Designing a minibinder for a GH32 C-terminal domain-containing protein

The target is the GH32 C-terminal domain-containing protein from Segatella bryantii.

Target sequence: MARDLGTFNYKGETYLRGNSTITLTNGKGEQVVIAYDNKKEELSMDRTKSGITDFSAEFPVVTKSPTYGKIKTLQIFIDKSSIEIFDAEGKMGMTNIVFPTEAYNKVVVKGGKAKIYPLK

Starting binder: SRKEKLAAVLRRQQAASSGPYIRERPLSLEEFRRRHLKILKELVKYAPPEIKEQLEEQIESMEKELQ

This is the structural model for those sequences.
Amino acid sequence: MARDLGTFNYKGETYLRGNSTITLTNGKGEQVVIAYDNKKEELSMDRTKSGITDFSAEFPVVTKSPTYGKIKTLQIFIDKSSIEIFDAEGKMGMTNIVFPTEAYNKVVVKGGKAKIYPLK
Amino acid sequence: SRKEKLAAVLRRQQAASSGPYIRERPLSLEEFRRRHLKILKELVKYAPPEIKEQLEEQIESMEKELQ
Repeated sequence: MARDLGTFNYKGETYLRGNSTITLTNGKGEQVVIAYDNKKEELSMDRTKSGITDFSAEFPVVTKSPTYGKIKTLQIFIDKSSIEIFDAEGKMGMTNIVFPTEAYNKVVVKGGKAKIYPLK
Repeated sequence: SRKEKLAAVLRRQQAASSGPYIRERPLSLEEFRRRHLKILKELVKYAPPEIKEQLEEQIESMEKELQ
């Protein structure tokens, strides 16, 4: 089946000033929350409300990772069912799968700002 | 069972989802992405119908990017 490629892939360049959150949403209230704790040096991705989540008890979880130092800039790649996050200085990455019923079409950043680029 | 195999692959996805990489070597980023792709290909074997098509499309998209 051809999924409409008008469902856009995005690149985000996010500039963090300490504790931050990046929230991806769509018009159906589905969301992914990416949170950075500057003091703990920890990045998390909460996919518990990301879309289709009830097919396995192992899926609606929050992924956490150390950042191996302070994060100032994240590159975020949003595709149909993958979200990839990379520190711009190369400290760490985090990739996850999501199954939204509609493409995420809004990004909210707290504790920073973002530039969003469609990739297609 | 199919459900248990799916759960096991999801636990592997979570364990492999993050880690350090070396940005100055583009092959290290590519290796991170190839690891993710390998897990997606295992997951699709046990994927229930409501996510299978999206997962297949994601695999195709990522294969294109890694060529």

Nothing here has been tested at the bench: every structure and every change in binding is a model's prediction.

1. Q: What happens when the binder's Glu50 goes to Arg? A: Predicted binding is essentially unchanged. This loop glutamate sits near the target's Asp54, a like charge, and arginine forms a salt bridge there instead. The pairing may be worth little in water, or be offset by contacts lost at binder Tyr21 and Arg23. The starting design remains the running best.

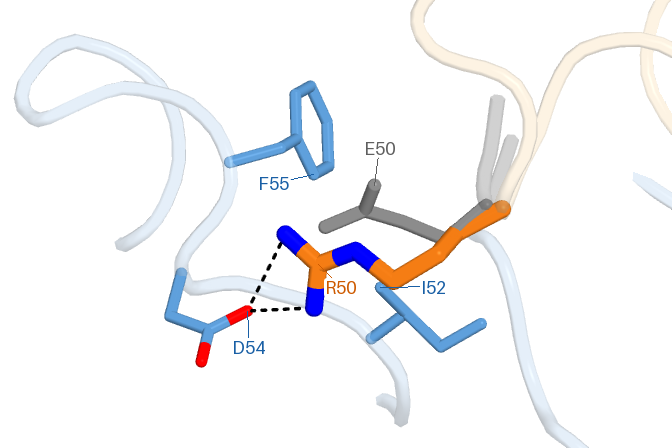
Glu50 to Arg beside target Ile52, Asp54 and Phe55, with the old side chain gray, the new one orange and target residues blue. Each close-up shows one of several predicted models, with close polar atoms joined by dashes; the description keeps to bonds found in a majority of the models.

2. Q: What about Gln58 to Thr, in the binder's third helix? A: Predicted affinity rises. Glutamine hydrogen-bonds to the target's Asp79 and the backbone from Lys80 to Ser82. Threonine reaches less far, resting against Asp79 and Ser81 and bonding to both the side chain and backbone of Ser81. A short polar group may fit this turn more snugly, though contacts also shift along the binder's first helix. This mutant becomes the running best.

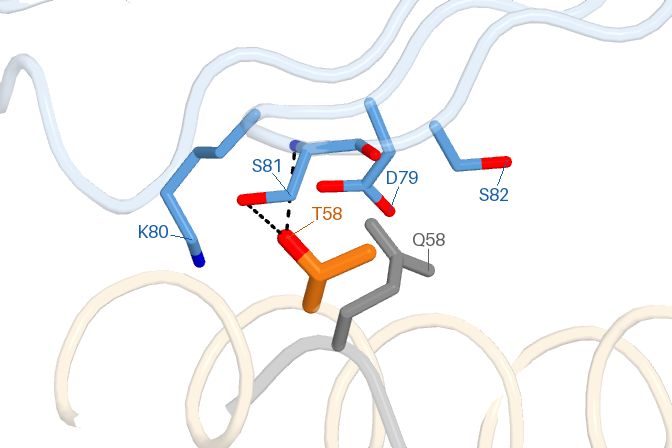
Gln58 to Thr with target Asp79, Lys80, Ser81 and Ser82.

3. Q: How does the binder fare with Gln13 to Arg and Leu55 to Ile together? A: Predicted binding is weaker, and neither is kept. In the first helix, Gln13 hydrogen-bonds to the target's Arg47; arginine gives that up for the backbone of Thr95 and brings a positive charge near Arg47. In the third helix, isoleucine touches target Phe99 as leucine does. The lost bond is a plausible cause, but the replacements cannot be separated.

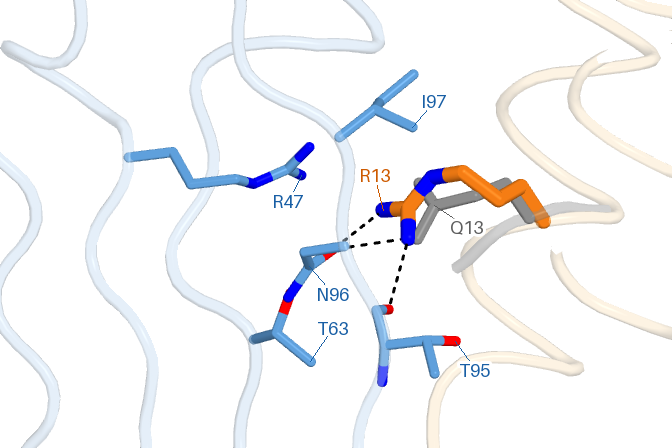
Gln13 to Arg with target Arg47, Thr63, Thr95, Asn96 and Ile97.

4. Q: Does Glu50 to Arg act differently with Thr58 in place? A: No, predicted affinity again holds level. Arginine bridges to the target's Asp54 and, like the glutamate, lies against Ile52. Fixing this charge mismatch seems insufficient alone, and Glu50 stays.

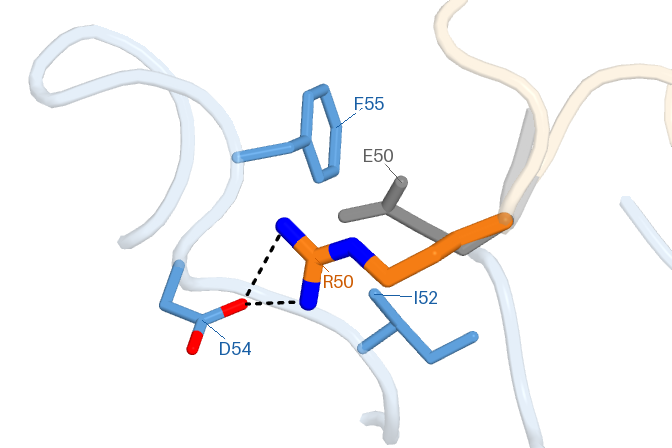
Glu50 to Arg in the Thr58 binder, with target Ile52, Asp54 and Phe55.

5. Q: What does Gly19 to Ile do in the binder's short strand? A: It is predicted to strengthen binding. Glycine pairs backbone to backbone with the target's Gly93, whereas isoleucine only grazes Met92 and Gly93, so direct contact hardly explains the gain. Meanwhile, binder Pro26 and Leu27 settle against target Gly90, and Leu27 against Phe86. A branched residue that favors strand geometry may help organize this stretch. Ile19 joins the running best.

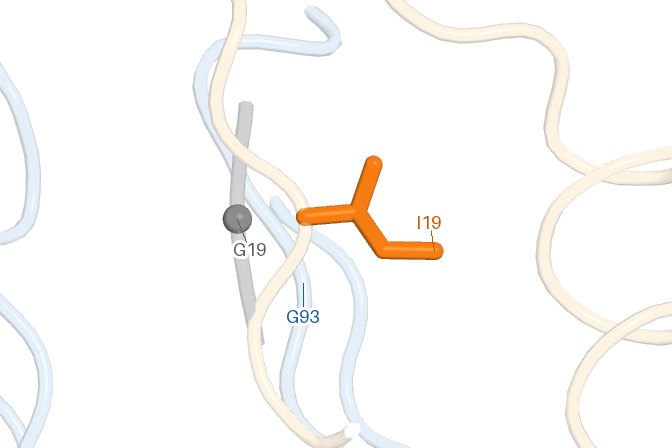
Gly19 to Ile beside target Gly93.

6. Q: And Gln54 to Met, in the third helix? A: Predicted binding stays about the same, so Gln54 is retained. Methionine cannot make glutamine's side-chain hydrogen bonds to the target's Ser81 and Pro100 backbone, but it lies against Lys80, Phe99 and Pro100. Nonpolar contact appears to compensate.

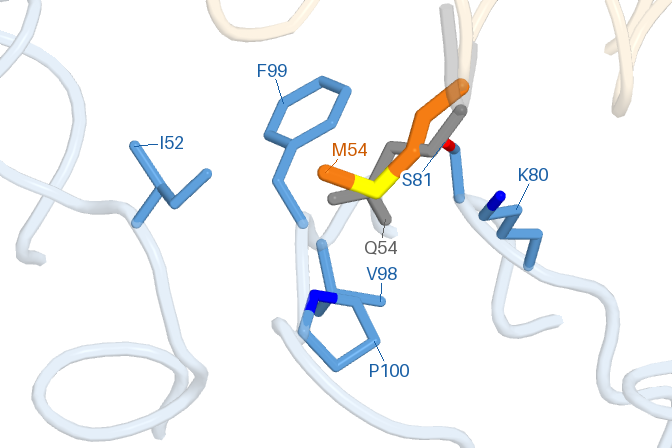
Gln54 to Met with target Lys80, Ser81, Phe99 and Pro100.

7. Q: What comes of combining Ser17 to Ala, Tyr21 to Asn and Leu29 to Ile? A: Predicted affinity rises, and all three are carried forward. Ala17 preserves the backbone pairing with the target's Thr95. In the binder's loop, Tyr21 leans on target Lys91, while Asn21 hydrogen-bonds to the backbone of Gly90 and Lys91. Ile29, in the second helix, keeps leucine's contact with target Phe77 and Phe86. Binder Gln13 and Gln14 also regain bonds to target Asn96 and Thr63. Better hydrogen bonding may be the reason, but no single replacement can be credited.

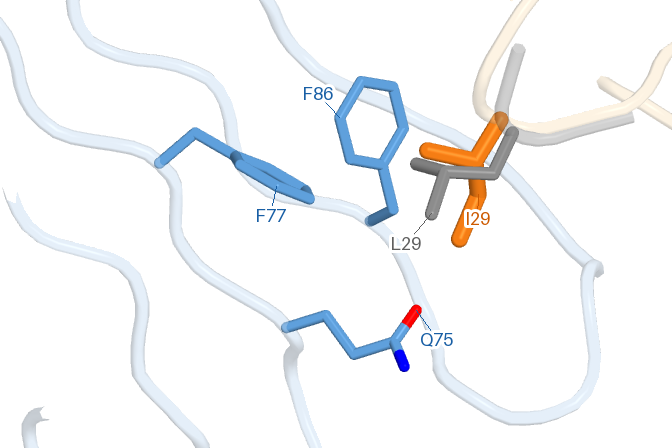
Leu29 to Ile with target Gln75, Phe77 and Phe86.

8. Q: What follows from Leu10 to Ala, Arg33 to Tyr and Glu50 to Ala? A: Predicted affinity falls sharply, and the mutant is dropped. In the first helix, Leu10 rests on the target's Glu58, which alanine scarcely reaches. In the second, Tyr33 reduces the salt bridge with target Glu84 to a hydrogen bond and loses Phe77. Ala50 removes the like charge near target Asp54 but adds little contact. Positions 10 and 33 are likely suspects, with the blame unresolved.

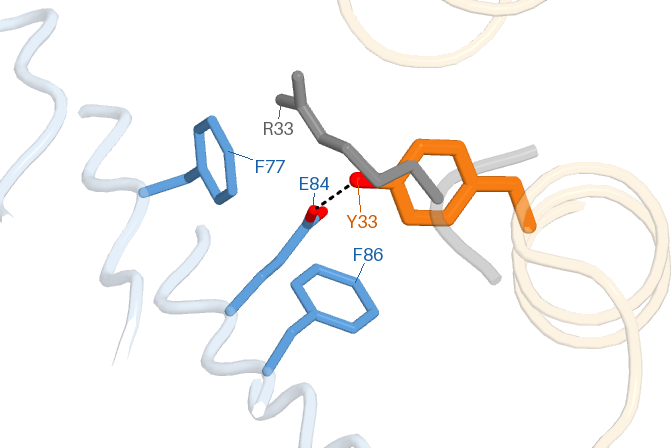
Arg33 to Tyr with target Phe77, Glu84 and Phe86.

9. Q: Does Ala16 to Ser matter? A: It makes no real difference to predicted binding. Either side chain, here in the first helix, only brushes the target's Thr95, and the hydroxyl finds no steady partner. Ala16 stays.

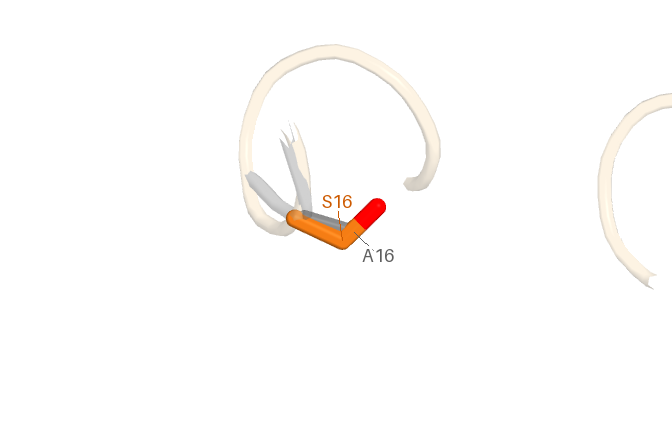
Ala16 to Ser, with no target residue near enough to draw.

10. Q: What if Leu10 goes to Glu? A: Predicted binding is far weaker. Glutamate gains a salt bridge with the target's Arg47, but trades leucine's packing against Glu58 for a like charge beside it. Binder Gln13 loses its bonds to target Arg47 and Asn96, and Gln14 its bond to Thr63. Together with mutant 8, this suggests the site needs nonpolar bulk, and Leu10 is kept.

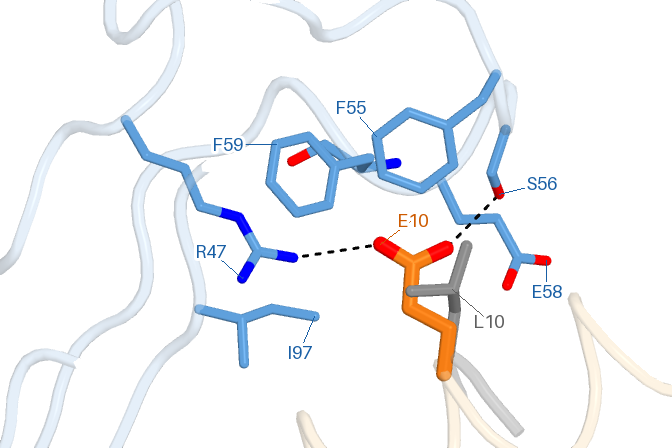
Leu10 to Glu with target Arg47, Phe55, Glu58, Phe59 and Ile97.

11. Q: How is Leu55 to Gln received? A: It is predicted to impair binding and is discarded. Glutamine still meets the target's Phe99, but a polar amide is probably a poorer partner for that ring, and binder Gln54 loses its backbone bond to target Ser81. Since isoleucine was part of weaker mutant 3, shape might matter too.

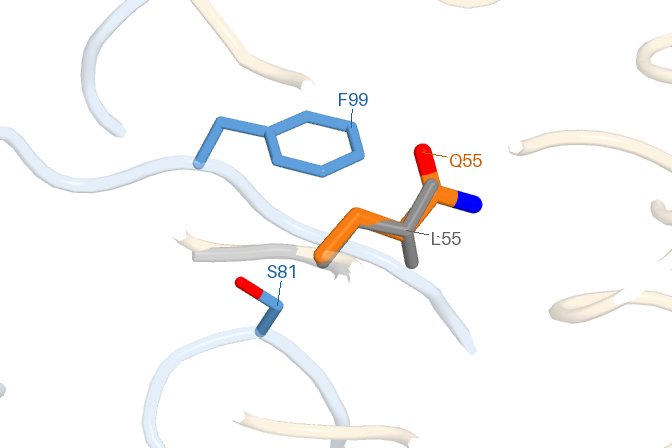
Leu55 to Gln with target Ser81 and Phe99.

12. Q: What about Ile22 to Met along with Glu50 to Arg? A: The pair is predicted to improve binding and enters the running best. Ile22, in the loop after the binder's strand, touches the target's Tyr68; Met22 instead lies across Phe86, Gly90 and Met92 and pairs with the Gly90 backbone. Arg50 bridges to target Asp54 and touches Phe55. Arg50 alone changed little earlier, which hints at the flexible, nonpolar methionine, but Met22 is never tested alone.

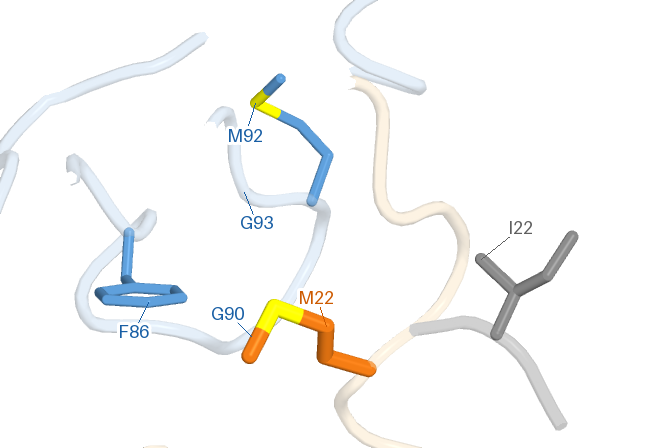
Ile22 to Met with target Phe86, Gly90, Met92 and Gly93, the old binder laid onto the new pose.

13. Q: What do Met22 to Ser, Met62 to Arg and Glu65 to Asp do together? A: Predicted affinity falls, and none is adopted. Ser22 loses methionine's hold on the target's Phe86, Gly90 and Met92. In the third helix, Arg62 turns a faint contact into salt bridges with target Asp79 and Glu84 and a hydrogen bond to Ser82, while Asp65 drops out of reach. The new charge pairs may not repay the lost packing, though the effects are entangled.

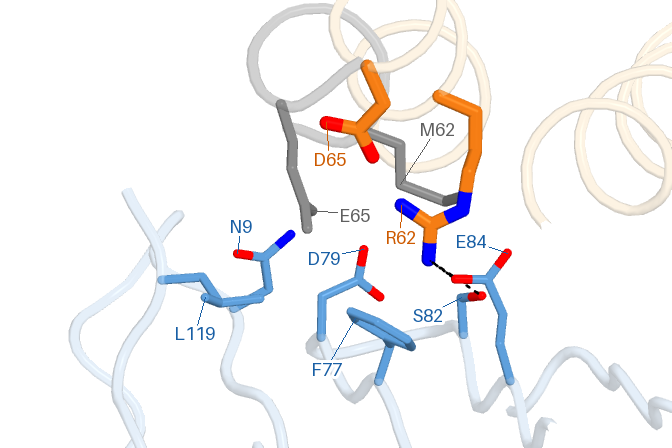
Met62 to Arg and Glu65 to Asp with target Asn9, Phe77, Asp79, Ser82, Glu84 and Leu119.

14. Q: What is the effect of Phe32 to Ala, in the second helix? A: Predicted binding hardly moves. Alanine still touches the target's Phe86, so the ring seems dispensable here, perhaps because binder Met22 and Ile29 also cover that residue. The running best keeps Phe32.

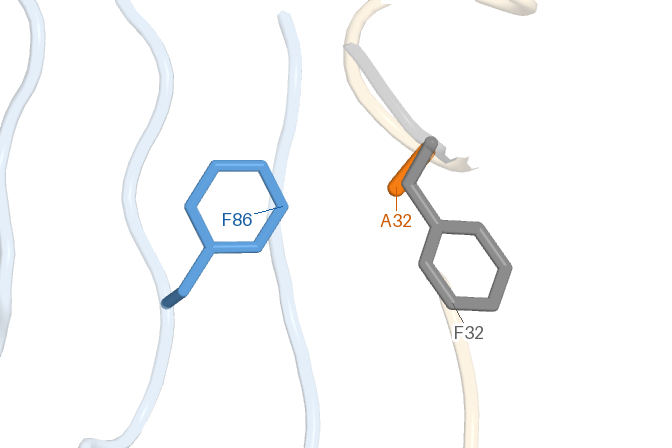
Phe32 to Ala beside target Phe86.

15. Q: And Glu65 to Met, near the binder's end? A: This is predicted to weaken binding, so Glu65 stays. Both residues merely skim the target's Asn9 and Leu119, which leaves the result largely unexplained. Farther off, binder Gln13 loses target Asn96 and binder Arg33 loses Phe86.

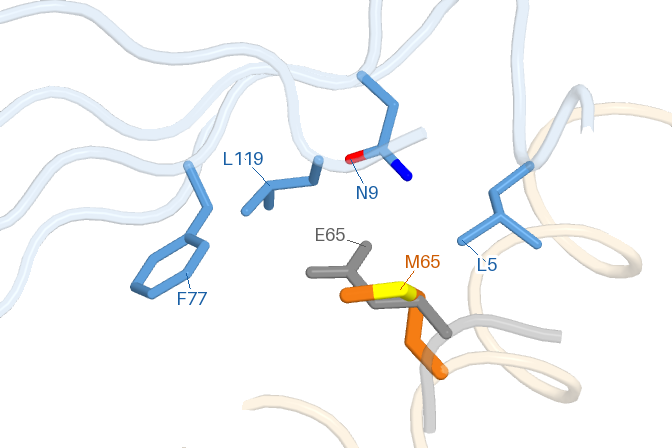
Glu65 to Met with target Leu5, Asn9, Phe77 and Leu119.

16. Q: What does Leu6 to Ala do in the first helix? A: Predicted binding is weaker. Leucine lightly touches the target's Phe55 and Ser56, alanine reaches neither, and binder Leu10 comes away from target Glu58. Leu6 may brace this end of the helix, and it is retained.

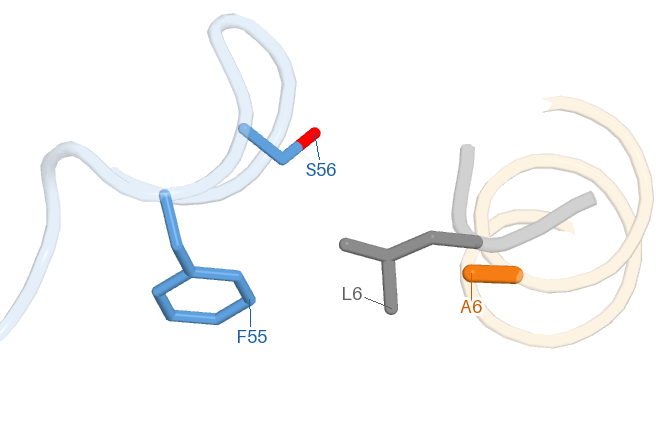
Leu6 to Ala with target Phe55 and Ser56.

17. Q: What happens with Pro26 to Gly, in the loop before the second helix? A: Predicted affinity rises, giving a new running best. Neither residue makes lasting contact with the target. A freer loop may let other parts settle, since binder Gln14 now meets target Val61 and Ser18 bonds to the Lys64 backbone, but that explanation is tentative.

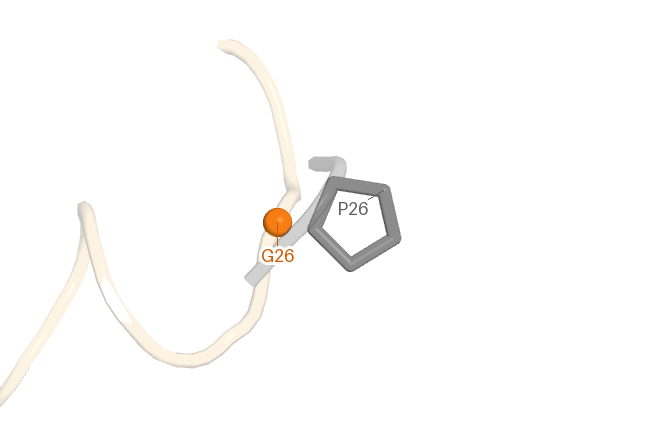
Pro26 to Gly, with no target residue near enough to draw.

18. Q: How does Ala17 to Val turn out? A: Predicted affinity falls, and Ala17 stays. Valine keeps the backbone pairing with the target's Thr95 and adds contact with Thr63 and Met94. However, binder Gln14 loses target Val61 and Thr63, and Gln13 loses Asn96. The branched side chain probably crowds a spot that accommodates serine or alanine.

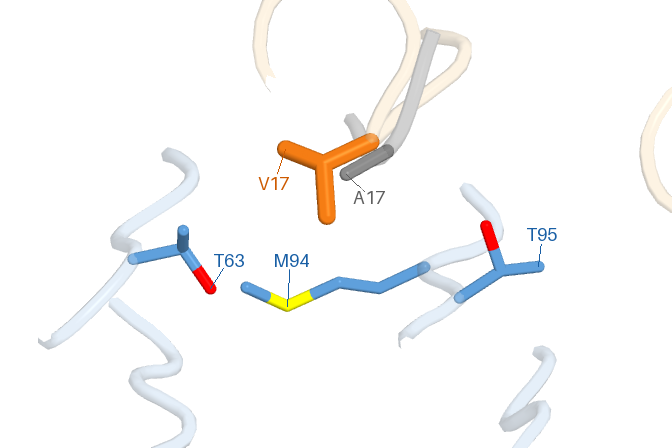
Ala17 to Val with target Thr63, Met94 and Thr95.

The best design overall is mutant 17, with a confidently modelled interface and far stronger predicted binding than the start. It carries Ala17, Ile19, Asn21, Met22, Gly26, Ile29, Arg50 and Thr58.

Final binder: SRKEKLAAVLRRQQAAASIPNMRERGLSIEEFRRRHLKILKELVKYAPPRIKEQLEETIESMEKELQ

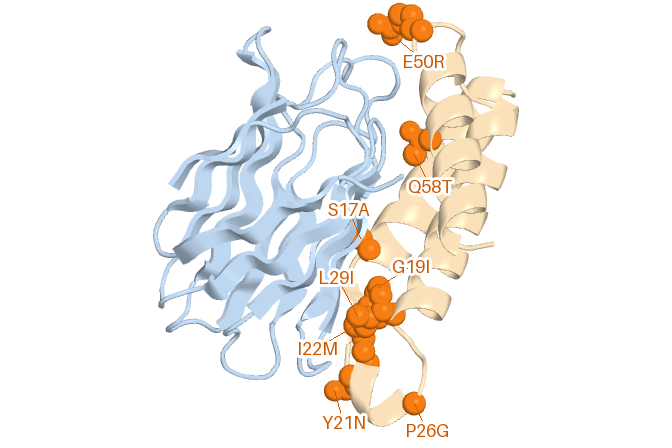
The final complex, with the target pale blue, the binder pale orange and side chains that differ from the start as orange spheres.

The predictions favor a binder that pairs its backbone with the target from Gly90 to Thr95, with a small residue at binder position 17, isoleucine at 19 and glycine in the loop at 26. They favor nonpolar side chains on the target's aromatic patches: Leu6 and Leu10 near Phe55 and Phe59, Met22 and Ile29 at Phe86, and Ile51 and Leu55 at Phe99. Among polar contacts, the best design keeps Gln13 at target Arg47 and Asn96, Gln14 at Thr63, Arg33 at Glu84 and the short Thr58 at Ser81, though not all are tested singly. Binder positions 16, 32 and 54 tolerate the replacements tried.

The predictions argue against negative charge at binder position 10, trimming Leu6, a polar residue at 55, valine at 17 and methionine at 65. New salt bridges alone bring no predicted gain, and mutants that acquire them while giving up nonpolar packing fare worse.